The starting design is an antibody Fv with no reliably predicted position on its target, ISG20L2 (UniProt Q9H9L3). Every structure and outcome here is computed, and none comes from a binding experiment.

Target sequence: PRKMVAIDCEMVGTGPKGHVSSLARCSIVNYNGDVLYDEYILPPCHIVDYRTRWSGIRKQHMVNATPFKIARGQILKILTGKIVVGHAIHNDFKALQYFHPKSLTRDTSHIPPLNRKADCPENATMSLKHLTKKLLNRDIQVGKSGHSSVEDAQATMELYKLVEVEWEEHLARNPP

Starting design: VH: QVQLVQSGAEVKKPGASVKVSCKASGYTFTSYYMHWVRQAPGQGLEWVGWINPYSGDTFYAQKFRGRVTMTRDTSISTAYMELSRLRSDDTAVYYCARSGTYYYDSGPRFDPWGRGTLVTVSS VL: QAVLTQPPSVSGAPGQRVTISCTGSSSDIGLGYDVHWYQQLPGTAPKLLIYDNSNRPSGVPDRFSGSKSGTSASLAITGLQAEDEADYYCQSYDTSLEGWVFGGGTQLTVL

Structure prediction before any mutation:
């Protein structure tokens, strides 16, 4: 049995007009929701848009943030060989410039049984906030100060646990 | 139809640089990674690196870091690979190849490939 | 040398079955990364033959099949034909190298 972790990242805008999403915070929790990693990360290029309303990232967070290359190495050591759970996790892996095996990846934005439990169409892409409210009776991402990647990673793990047995059996019969 | 058209053969002396181009057509250039793979005469395939045409981000195999630069011009859907301080063992056919960006949907398979650009490095 | 190990050559008579192995390690295939296969006919660029271990792109005959188990993958060719004479490469991703890796290639000869 492989160990399972959940990840959530916050991005800032870099590149022309701030349209490139670059990693500025990453949180990883274990199966029980304990925090294994939570760091602010300094992108290797100039930050054009902190996106603070969504990211929670402010200029002061970057002053002592871990440089991207170092943070990436630390994060990848945690993820390697584990089942990694995330929400729209493609964006997290893209920001990390990292390829995780499909067979070890779980994306709560693309699990039909989870949508079914939430009374949502099986193929709809539902927000983490929506699924968490519907299925866990919790409000996350509250207020104007931005998202908490720790809170979001913990919610993601709890959501996956609701369908874990069914979905793991499905993936065993239908390898990705 | 999806197509990758590469620039013509190059002959270079040791110490020089070469820049190979790869023009994409038949798909949205910025939605897929572009890879470069080389093949020395009579030898196997060796991955050089990738570029994300949307962001301009690159990643190079360790062997080539410091000597390779990958760029693109999105206005003409063209990717470039420049290799500097050429040596005779850089003589190879250099291929561009496209891959998807979704790690869990399609994986990083290479399809299609360009026809290759022969770079000959000789004194 | 090559991260993924393939036999340098295999051969078979027309109509027969051949298999080509691709052995990796715990940092690539063994970690769960997919294996892709490419066919390279003499004088041409590689062409995708099998992706995600066992899927065939449109236009590839069903006599080509792939599988993966543990740290190894296998390409099987049944009903061998003269035009199958080519070099075959497996490919995967390796986390310790942080890059795409190819096997050393297998030259298939049709007798």
């Amino acid at each position: 049995p492989r160990k399972m972790v959940a990840i959530d990242c916050e991005m800032v805008g870099t590149g022309p007009k701030g349209h490139v999403s670059s990693l500025a915070r990453c949180s990883i929790v274990n199966y029980n929701g304990d925090v294994l990693y939570d760091e602010y990360i300094l992108p290797p290029c100039h930050i054009v848009d902190y996106r603070t309303r969504w990211s929670g990232i402010r200029k002061q967070h970057m002053v002592n943030a871990t440089p991207f290359k170092i943070a990436r190495g630390q994060i990848l050591k945690i993820l390697t060989g584990k089942i990694v759970v995330g929400h729209a996790i493609h964006n997290d892996f893209k920001a990390l410039q990292y390829f995780h095996p499909k067979s070890l990846t779980r994306d709560t934005s693309h699990i039909p049984p989870l949508n079914r439990k939430a009374d949502c169409p099986e193929n709809a892409t539902m927000s983490l906030k929506h699924l968490t409210k519907k299925l866990l009776n919790r409000d996350i991402q509250v207020g104007k100060s931005g998202h908490s990647s720790v809170e979001d990673a913990q919610a993601t793990m709890e959501l996956y646990k609701l369908v874990e047995v069914e979905w793991e059996e499905h993936l065993a019969r239908n390898p990705p | 139809q999806v197509q990758l058209v590469q620039s013509g053969a190059e002959v270079k002396k040791p110490g020089a640089s070469v820049k190979v181009s790869c023009k994409a057509s038949g798909y949205t250039f910025t939605s897929y990674y572009m890879h470069w793979v080389r093949q020395a005469p009579g030898q196997g395939l060796e991955w050089v690196g990738w570029i994300n045409p949307y962001s301009g981000d690159t990643f190079y195999a360790q062997k080539f870091r410091g000597r390779v630069t990958m760029t693109r011009d999105t206005s003409i859907s063209t990717a470039y690979m420049e290799l500097s301080r050429l040596r005779s063992d850089d003589t190879a056919v250099y291929y561009c190849a496209r891959s998807g960006t979704y790690y869990y949907d399609s994986g990083p398979r290479f399809d299609p490939w360009g026809r290759g650009t022969l770079v000959t490095v000789s004194s | 040398q090559a991260v993924l190990t393939q036999p340098p050559s295999v051969s078979g008579a027309p109509g027969q079955r051949v298999t080509i192995s691709c052995t990796g390690s715990s940092s690539d295939i063994g970690l769960g990364y997919d294996v892709h296969w490419y066919q390279q006919l003499p004088g041409t660029a590689p062409k995708l033959l099998i992706y995600d271990n066992s899927n065939r792109p449109s236009g590839v005959p069903d006599r080509f099949s792939g599988s993966k188990s543990g740290t190894s993958a296998s390409l099987a060719i049944t009903g061998l034909q003269a035009e199958d004479e080519a070099d075959y490469y497996c490919q995967s991703y390796d986390t310790s190298l942080e890059g795409w890796v190819f096997g050393g290639g297998t030259q298939l000869t049709v007798l």

Numbering runs sequentially along each chain, not by an antibody scheme. Binder residues are marked VH or VL.

## Mutant 1

Q: What does VH Y54F with VL T95S do to the starting design?

A: It ranks just as poorly. The changes remove a hydroxyl from CDR-H2 and a methyl from CDR-L3, but neither design docks reliably, so there are no contacts to compare. The starting design stays.

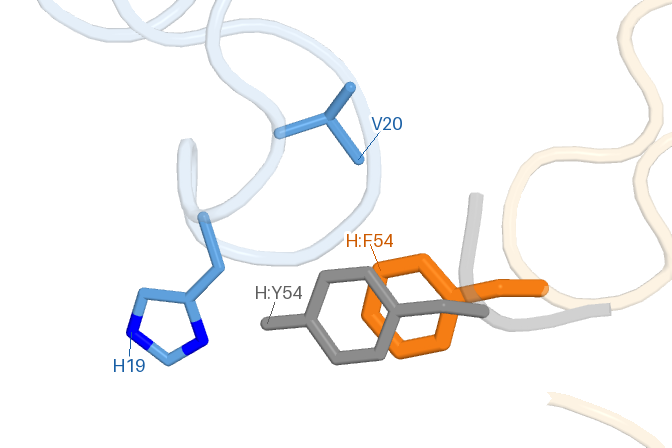
VH Y54F near target His19 and Val20, with the old side chain gray, the new one orange and target residues blue. Here and below, any dashes link polar atoms that lie close in one sampled model; the text goes by what most predictions agree on, which may be fewer bonds.

## Mutant 2

Q: How does VH D57F, in CDR-H2, fare alone?

A: Computed binding goes up sharply, making this the best design so far. The Fv now has a defined position, with VH Phe57 against target Phe68, Lys69 and Arg72. This helical patch is positively charged, yet it also offers an aromatic ring and the long carbon chains of lysine and arginine. A phenyl ring can probably cover those surfaces in a way that a short, charged aspartate cannot.

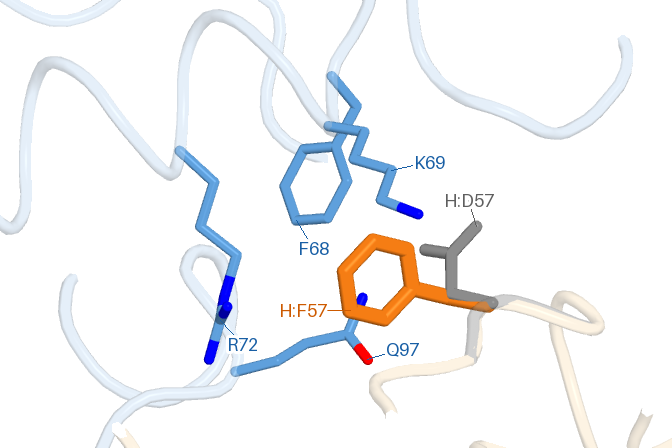
VH D57F with target Phe68, Lys69, Arg72 and Gln97, the old binder superimposed on the new pose.

## Mutant 3

Q: What follows from VH F57D/Y104W with VL T95S?

A: The modelled interaction gets much weaker, and the changes are dropped. VH Asp57 leaves the helical patch and hydrogen-bonds to target Gln97. The Fv shifts, losing the contact of VH Tyr33 and the hydrogen bond of VH Asn52 with that glutamine, while VH Tyr102 leaves target Lys94. VH Trp104 meets target His90 as the tyrosine did, and VL Ser95 only grazes target Thr80, where threonine had rested. Given mutant 2, losing the phenyl ring is the likeliest cause.

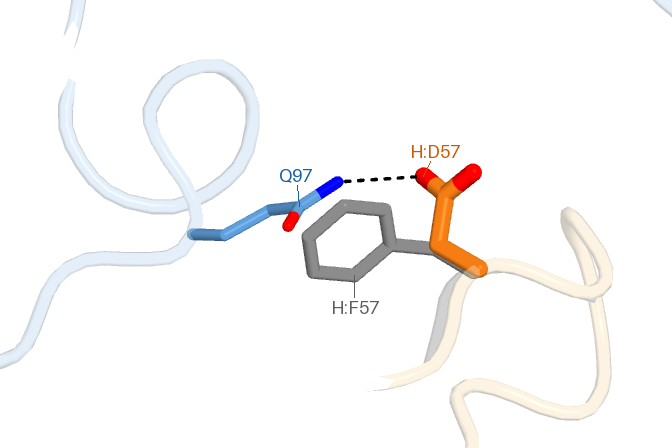
VH F57D with target Gln97, the old binder superimposed on the new pose.

## Mutant 4

Q: Where does VH F57D/R109S with VL T95S rank?

A: Far worse, so it is discarded. The Fv no longer has a dependable placement. VH Arg109 had no lasting target contact, though it could support CDR-H3, and VL Thr95 lay against target Thr80. Removing VH Phe57 from its patch is again the main suspect, but the other changes may contribute.

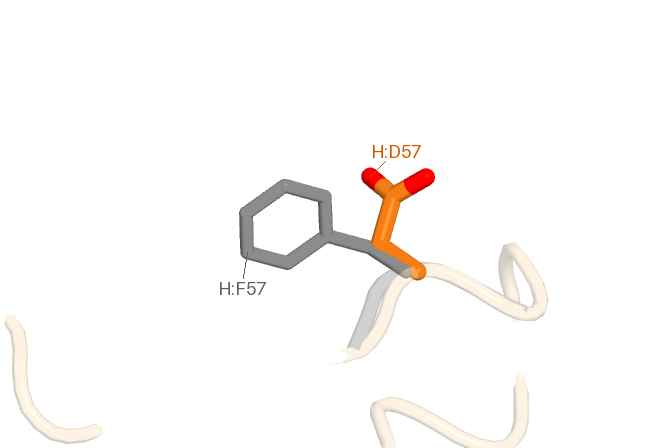
VH F57D, the old binder superimposed on the new pose, with no target residue near enough to draw.

## Mutant 5

Q: Is VH W50Y/N52L/Y54M/F57Q, all in CDR-H2, expected to help or hurt?

A: It is expected to hurt, and is not kept. VH Tyr50 only brushes target Gln97, which the tryptophan lay against, and VH Leu52 cannot make asparagine's hydrogen bond to it. VH Met54 gives up the tyrosine's contacts with target Gly15 and Val20. VH Gln57 trades the helical patch for target Gln97 and the backbone of target Lys94. The shifted Fv finds other contacts, apparently without making up the loss, and no single change can be blamed.

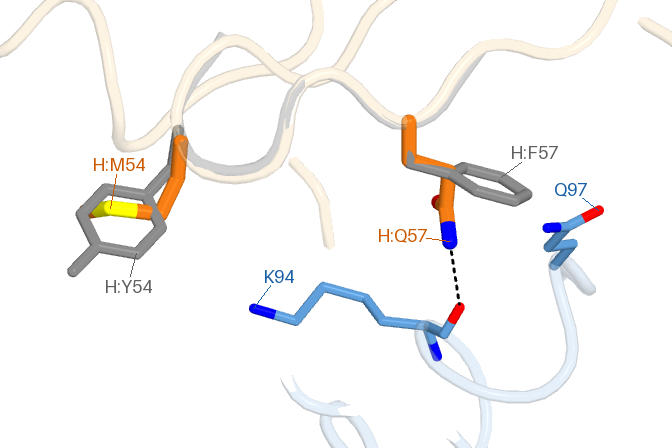
VH Y54M/F57Q with target Lys94 and Gln97, the old binder superimposed on the new pose.

## Mutant 6

Q: What does the calculation make of VH S31A/S55T/T58E with VL D52E/T95S?

A: It favors the mutant, which becomes the best design so far. VH Thr55 rests on target Cys45, which serine only skimmed, plausibly thanks to the added methyl. VL Glu52 preserves aspartate's salt bridge to target Lys102. VH position 31 still has no steady contact, VH position 58 still grazes target Lys69, and VL Ser95 eases away from target Thr80.

Elsewhere, VH Phe59 gains target Lys69 and VH Tyr103 gains target His90. VL Tyr33 moves its hydrogen bond from the backbone of target Phe99 to target Tyr98, and VL Leu31 leaves target Leu104. The credit belongs to the set as a whole.

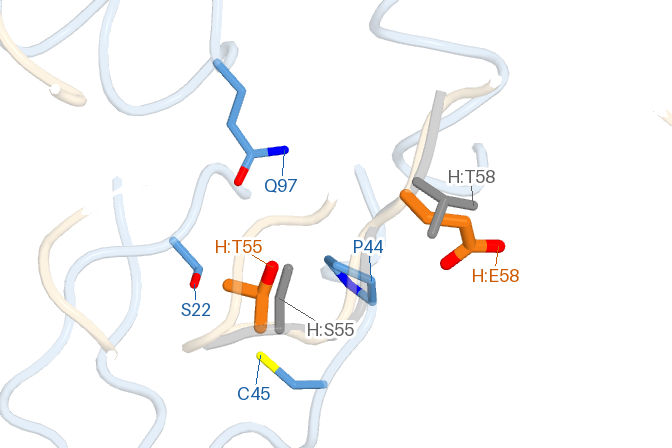
VH S55T/T58E with target Ser22, Pro44, Cys45 and Gln97.

## Mutant 7

Q: What happens on adding VL D34E/N55E?

A: Computed binding is about level, so mutant 6 stays. VL Asp34 formed a salt bridge with target Lys102, whereas the longer glutamate hydrogen-bonds to that residue's backbone, perhaps an even trade. VL position 55 has no lasting contact either way, and VL Leu31 picks up target Gly81.

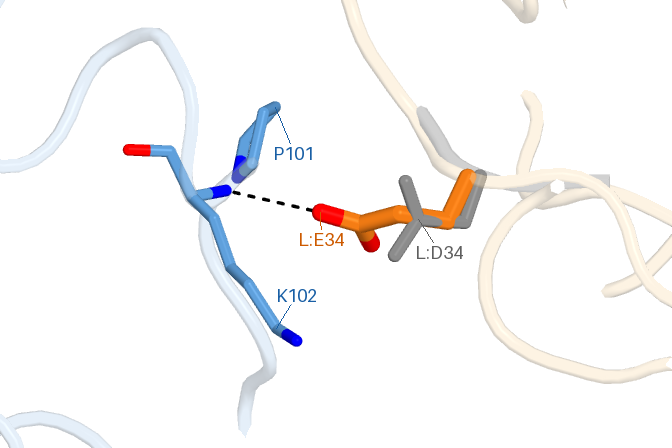
VL D34E with target Pro101 and Lys102.

## Mutant 8

Q: What is the effect of VH Y33N, in CDR-H1?

A: Computed binding goes down, and the tyrosine is retained. Its ring lay against target Gln97, while asparagine only brushes target Phe99. CDR-H2 also loosens: VH Asn52, Tyr54 and Thr55 lose their packing against target Gln97, Pro16 and Cys45, respectively, although VH Glu58 and Tyr103 gain contacts. The cost may come from this wider rearrangement around asparagine, so it does not prove that the ring is required.

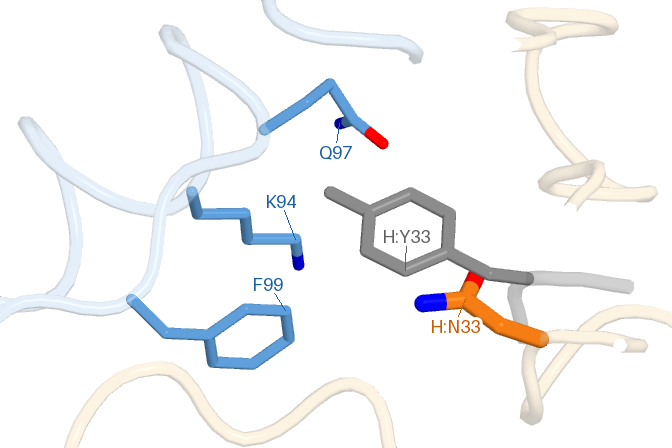
VH Y33N with target Lys94, Gln97 and Phe99.

## Mutant 9

Q: How does VH F57L/S106Q compare with the best design so far?

A: It ranks about the same and is not adopted. VH Leu57 keeps target Phe68 and Lys69, loses target Arg72 and Gln97, and adds target Pro44, while VH Phe59 takes over the arginine. VH position 106 has no steady contact before or after. Other contacts come and go, with VH Asn52 losing its hydrogen bond to target Gln97. Hydrophobic bulk, aromatic or not, seems to be what suits VH position 57.

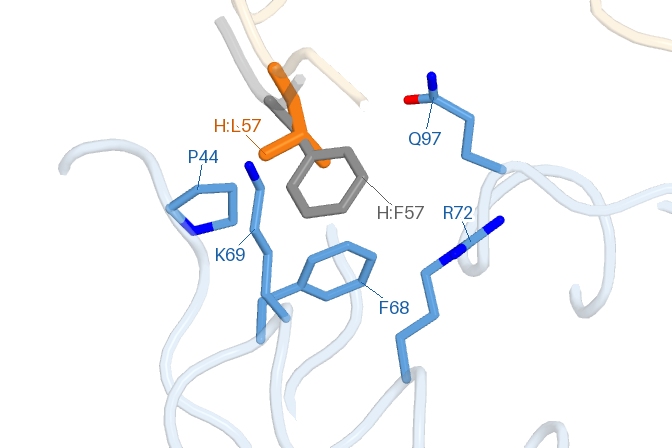
VH F57L with target Pro44, Phe68, Lys69, Arg72 and Gln97.

## Mutant 10

Q: What does VH S106Q, in CDR-H3, do by itself?

A: The modelled interaction is essentially unchanged, and mutant 6 remains. Neither side chain holds on to the target. VH Tyr104 gains a hydrogen bond to target His90, while VH Tyr103 loses one to the backbone of target His100, and VH Thr55 and Phe59 lose their packing. These differences may roughly cancel.

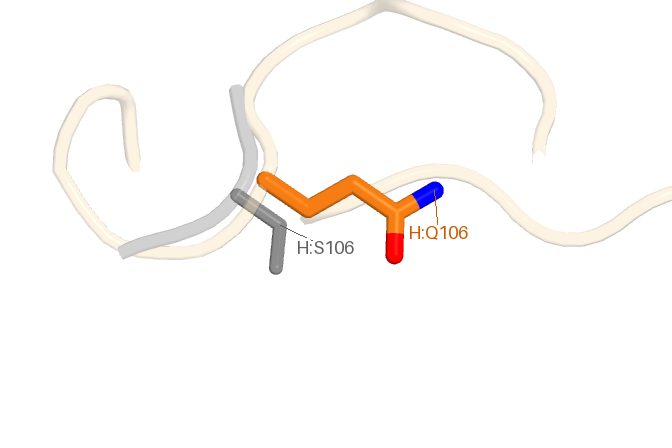
VH S106Q, with no target residue near enough to draw.

## Mutant 11

Q: What comes of pairing VH S106Q with VL D34E?

A: The pair ranks slightly better and becomes the best design so far. VL Glu34 replaces the salt bridge to target Lys102 with a backbone hydrogen bond and also lies against that lysine. VH Gln106 still has no stable partner on the target. The closer fit may help, but neither change helped in its earlier appearances, and the contacts do not clearly explain why they should together.

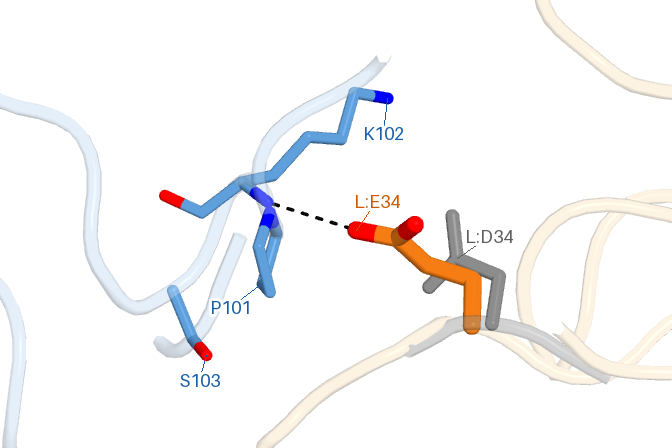
VL D34E with target Pro101, Lys102 and Ser103.

## Mutant 12

Q: How does the design respond to VL E34F/E52L?

A: The calculation strongly disfavors it, and both glutamates stay. They had held target Lys102, VL Glu34 at its backbone and VL Glu52 by a salt bridge. Phenylalanine and leucine side chains can make neither bond, and the Fv loses any reliable placement. This polar site probably anchors VL, although the two changes cannot be separated.

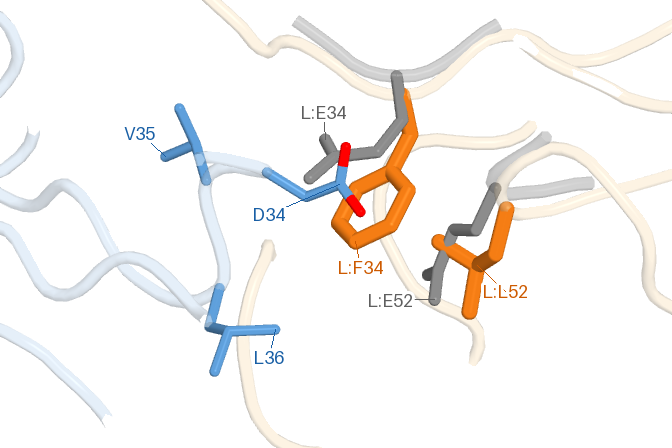
VL E34F/E52L with target Asp34, Val35 and Leu36, the old binder superimposed on the new pose.

## Mutant 13

Q: What is predicted for VH A31D/F59W/Q106S?

A: No appreciable difference, so mutant 11 stands. VH Trp59 lies against target Lys69 as phenylalanine did, suggesting that the larger ring adds little. VH positions 31 and 106 remain without lasting contacts. VH Tyr33 gains target Phe99 and VH Tyr102 gains target Phe93, while VH Tyr103 loses target His90.

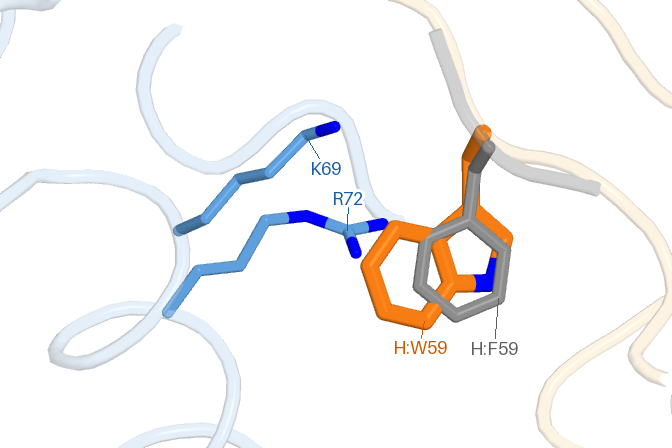
VH F59W with target Lys69 and Arg72.

## Mutant 14

Q: How does VH Y33S fare?

A: Computed binding holds about steady, and the change is not carried forward. Serine gives up the ring's contact with target Gln97, and VH Tyr54 leaves target Pro16. However, VH Thr55 now hydrogen-bonds to target Gln97, and VH Tyr54 to the backbone of target His19. These bonds may compensate, which could explain why serine is tolerated where asparagine was not.

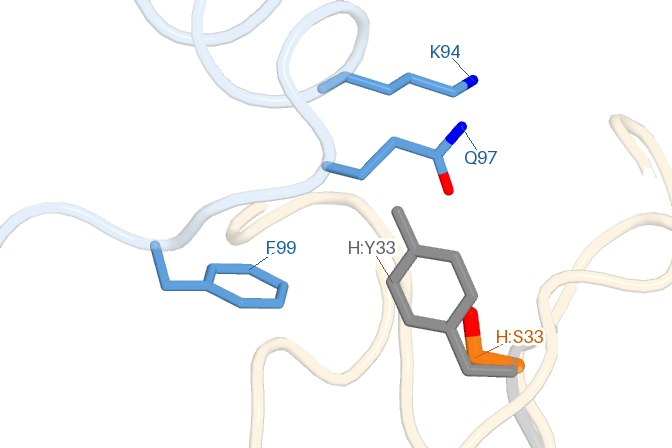
VH Y33S with target Lys94, Gln97 and Phe99.

## The overall best and its lessons

Mutant 11 is the overall best, ranking far above the start with a confidently predicted interface. It carries VH S31A/S55T/D57F/T58E/S106Q and VL D34E/D52E/T95S.

Final design: VH: QVQLVQSGAEVKKPGASVKVSCKASGYTFTAYYMHWVRQAPGQGLEWVGWINPYTGFEFYAQKFRGRVTMTRDTSISTAYMELSRLRSDDTAVYYCARSGTYYYDQGPRFDPWGRGTLVTVSS VL: QAVLTQPPSVSGAPGQRVTISCTGSSSDIGLGYEVHWYQQLPGTAPKLLIYENSNRPSGVPDRFSGSKSGTSASLAITGLQAEDEADYYCQSYDSSLEGWVFGGGTQLTVL

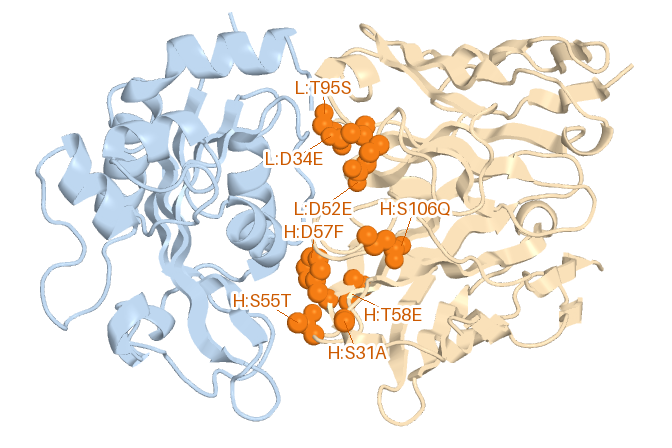
The whole final complex, target pale blue and binder pale orange, with side chains that differ from the start as orange spheres.

Above all, the predictions favor a sizeable hydrophobic side chain at VH position 57, against target Phe68, Lys69 and Arg72. Phenylalanine is best supported, and leucine appears tolerated. They also favor acidic residues at VL positions 34 and 52, around target Lys102.

Between these sites, VH Tyr33, Trp50 and Asn52 surround target Gln97. VH Tyr102, Tyr103 and Tyr104 together cover target His90, Lys94 and Phe99, and VL Tyr33 meets target Tyr98 and Pro101. Most of these contacts are not tested singly. VH position 59 accepts phenylalanine or tryptophan, threonine fits VH position 55, and VH positions 31 and 106 tolerate variation.

The calculation argues against aspartate at VH position 57, asparagine at VH position 33, the broad CDR-H2 replacement of mutant 5, and making both VL partners of target Lys102 hydrophobic.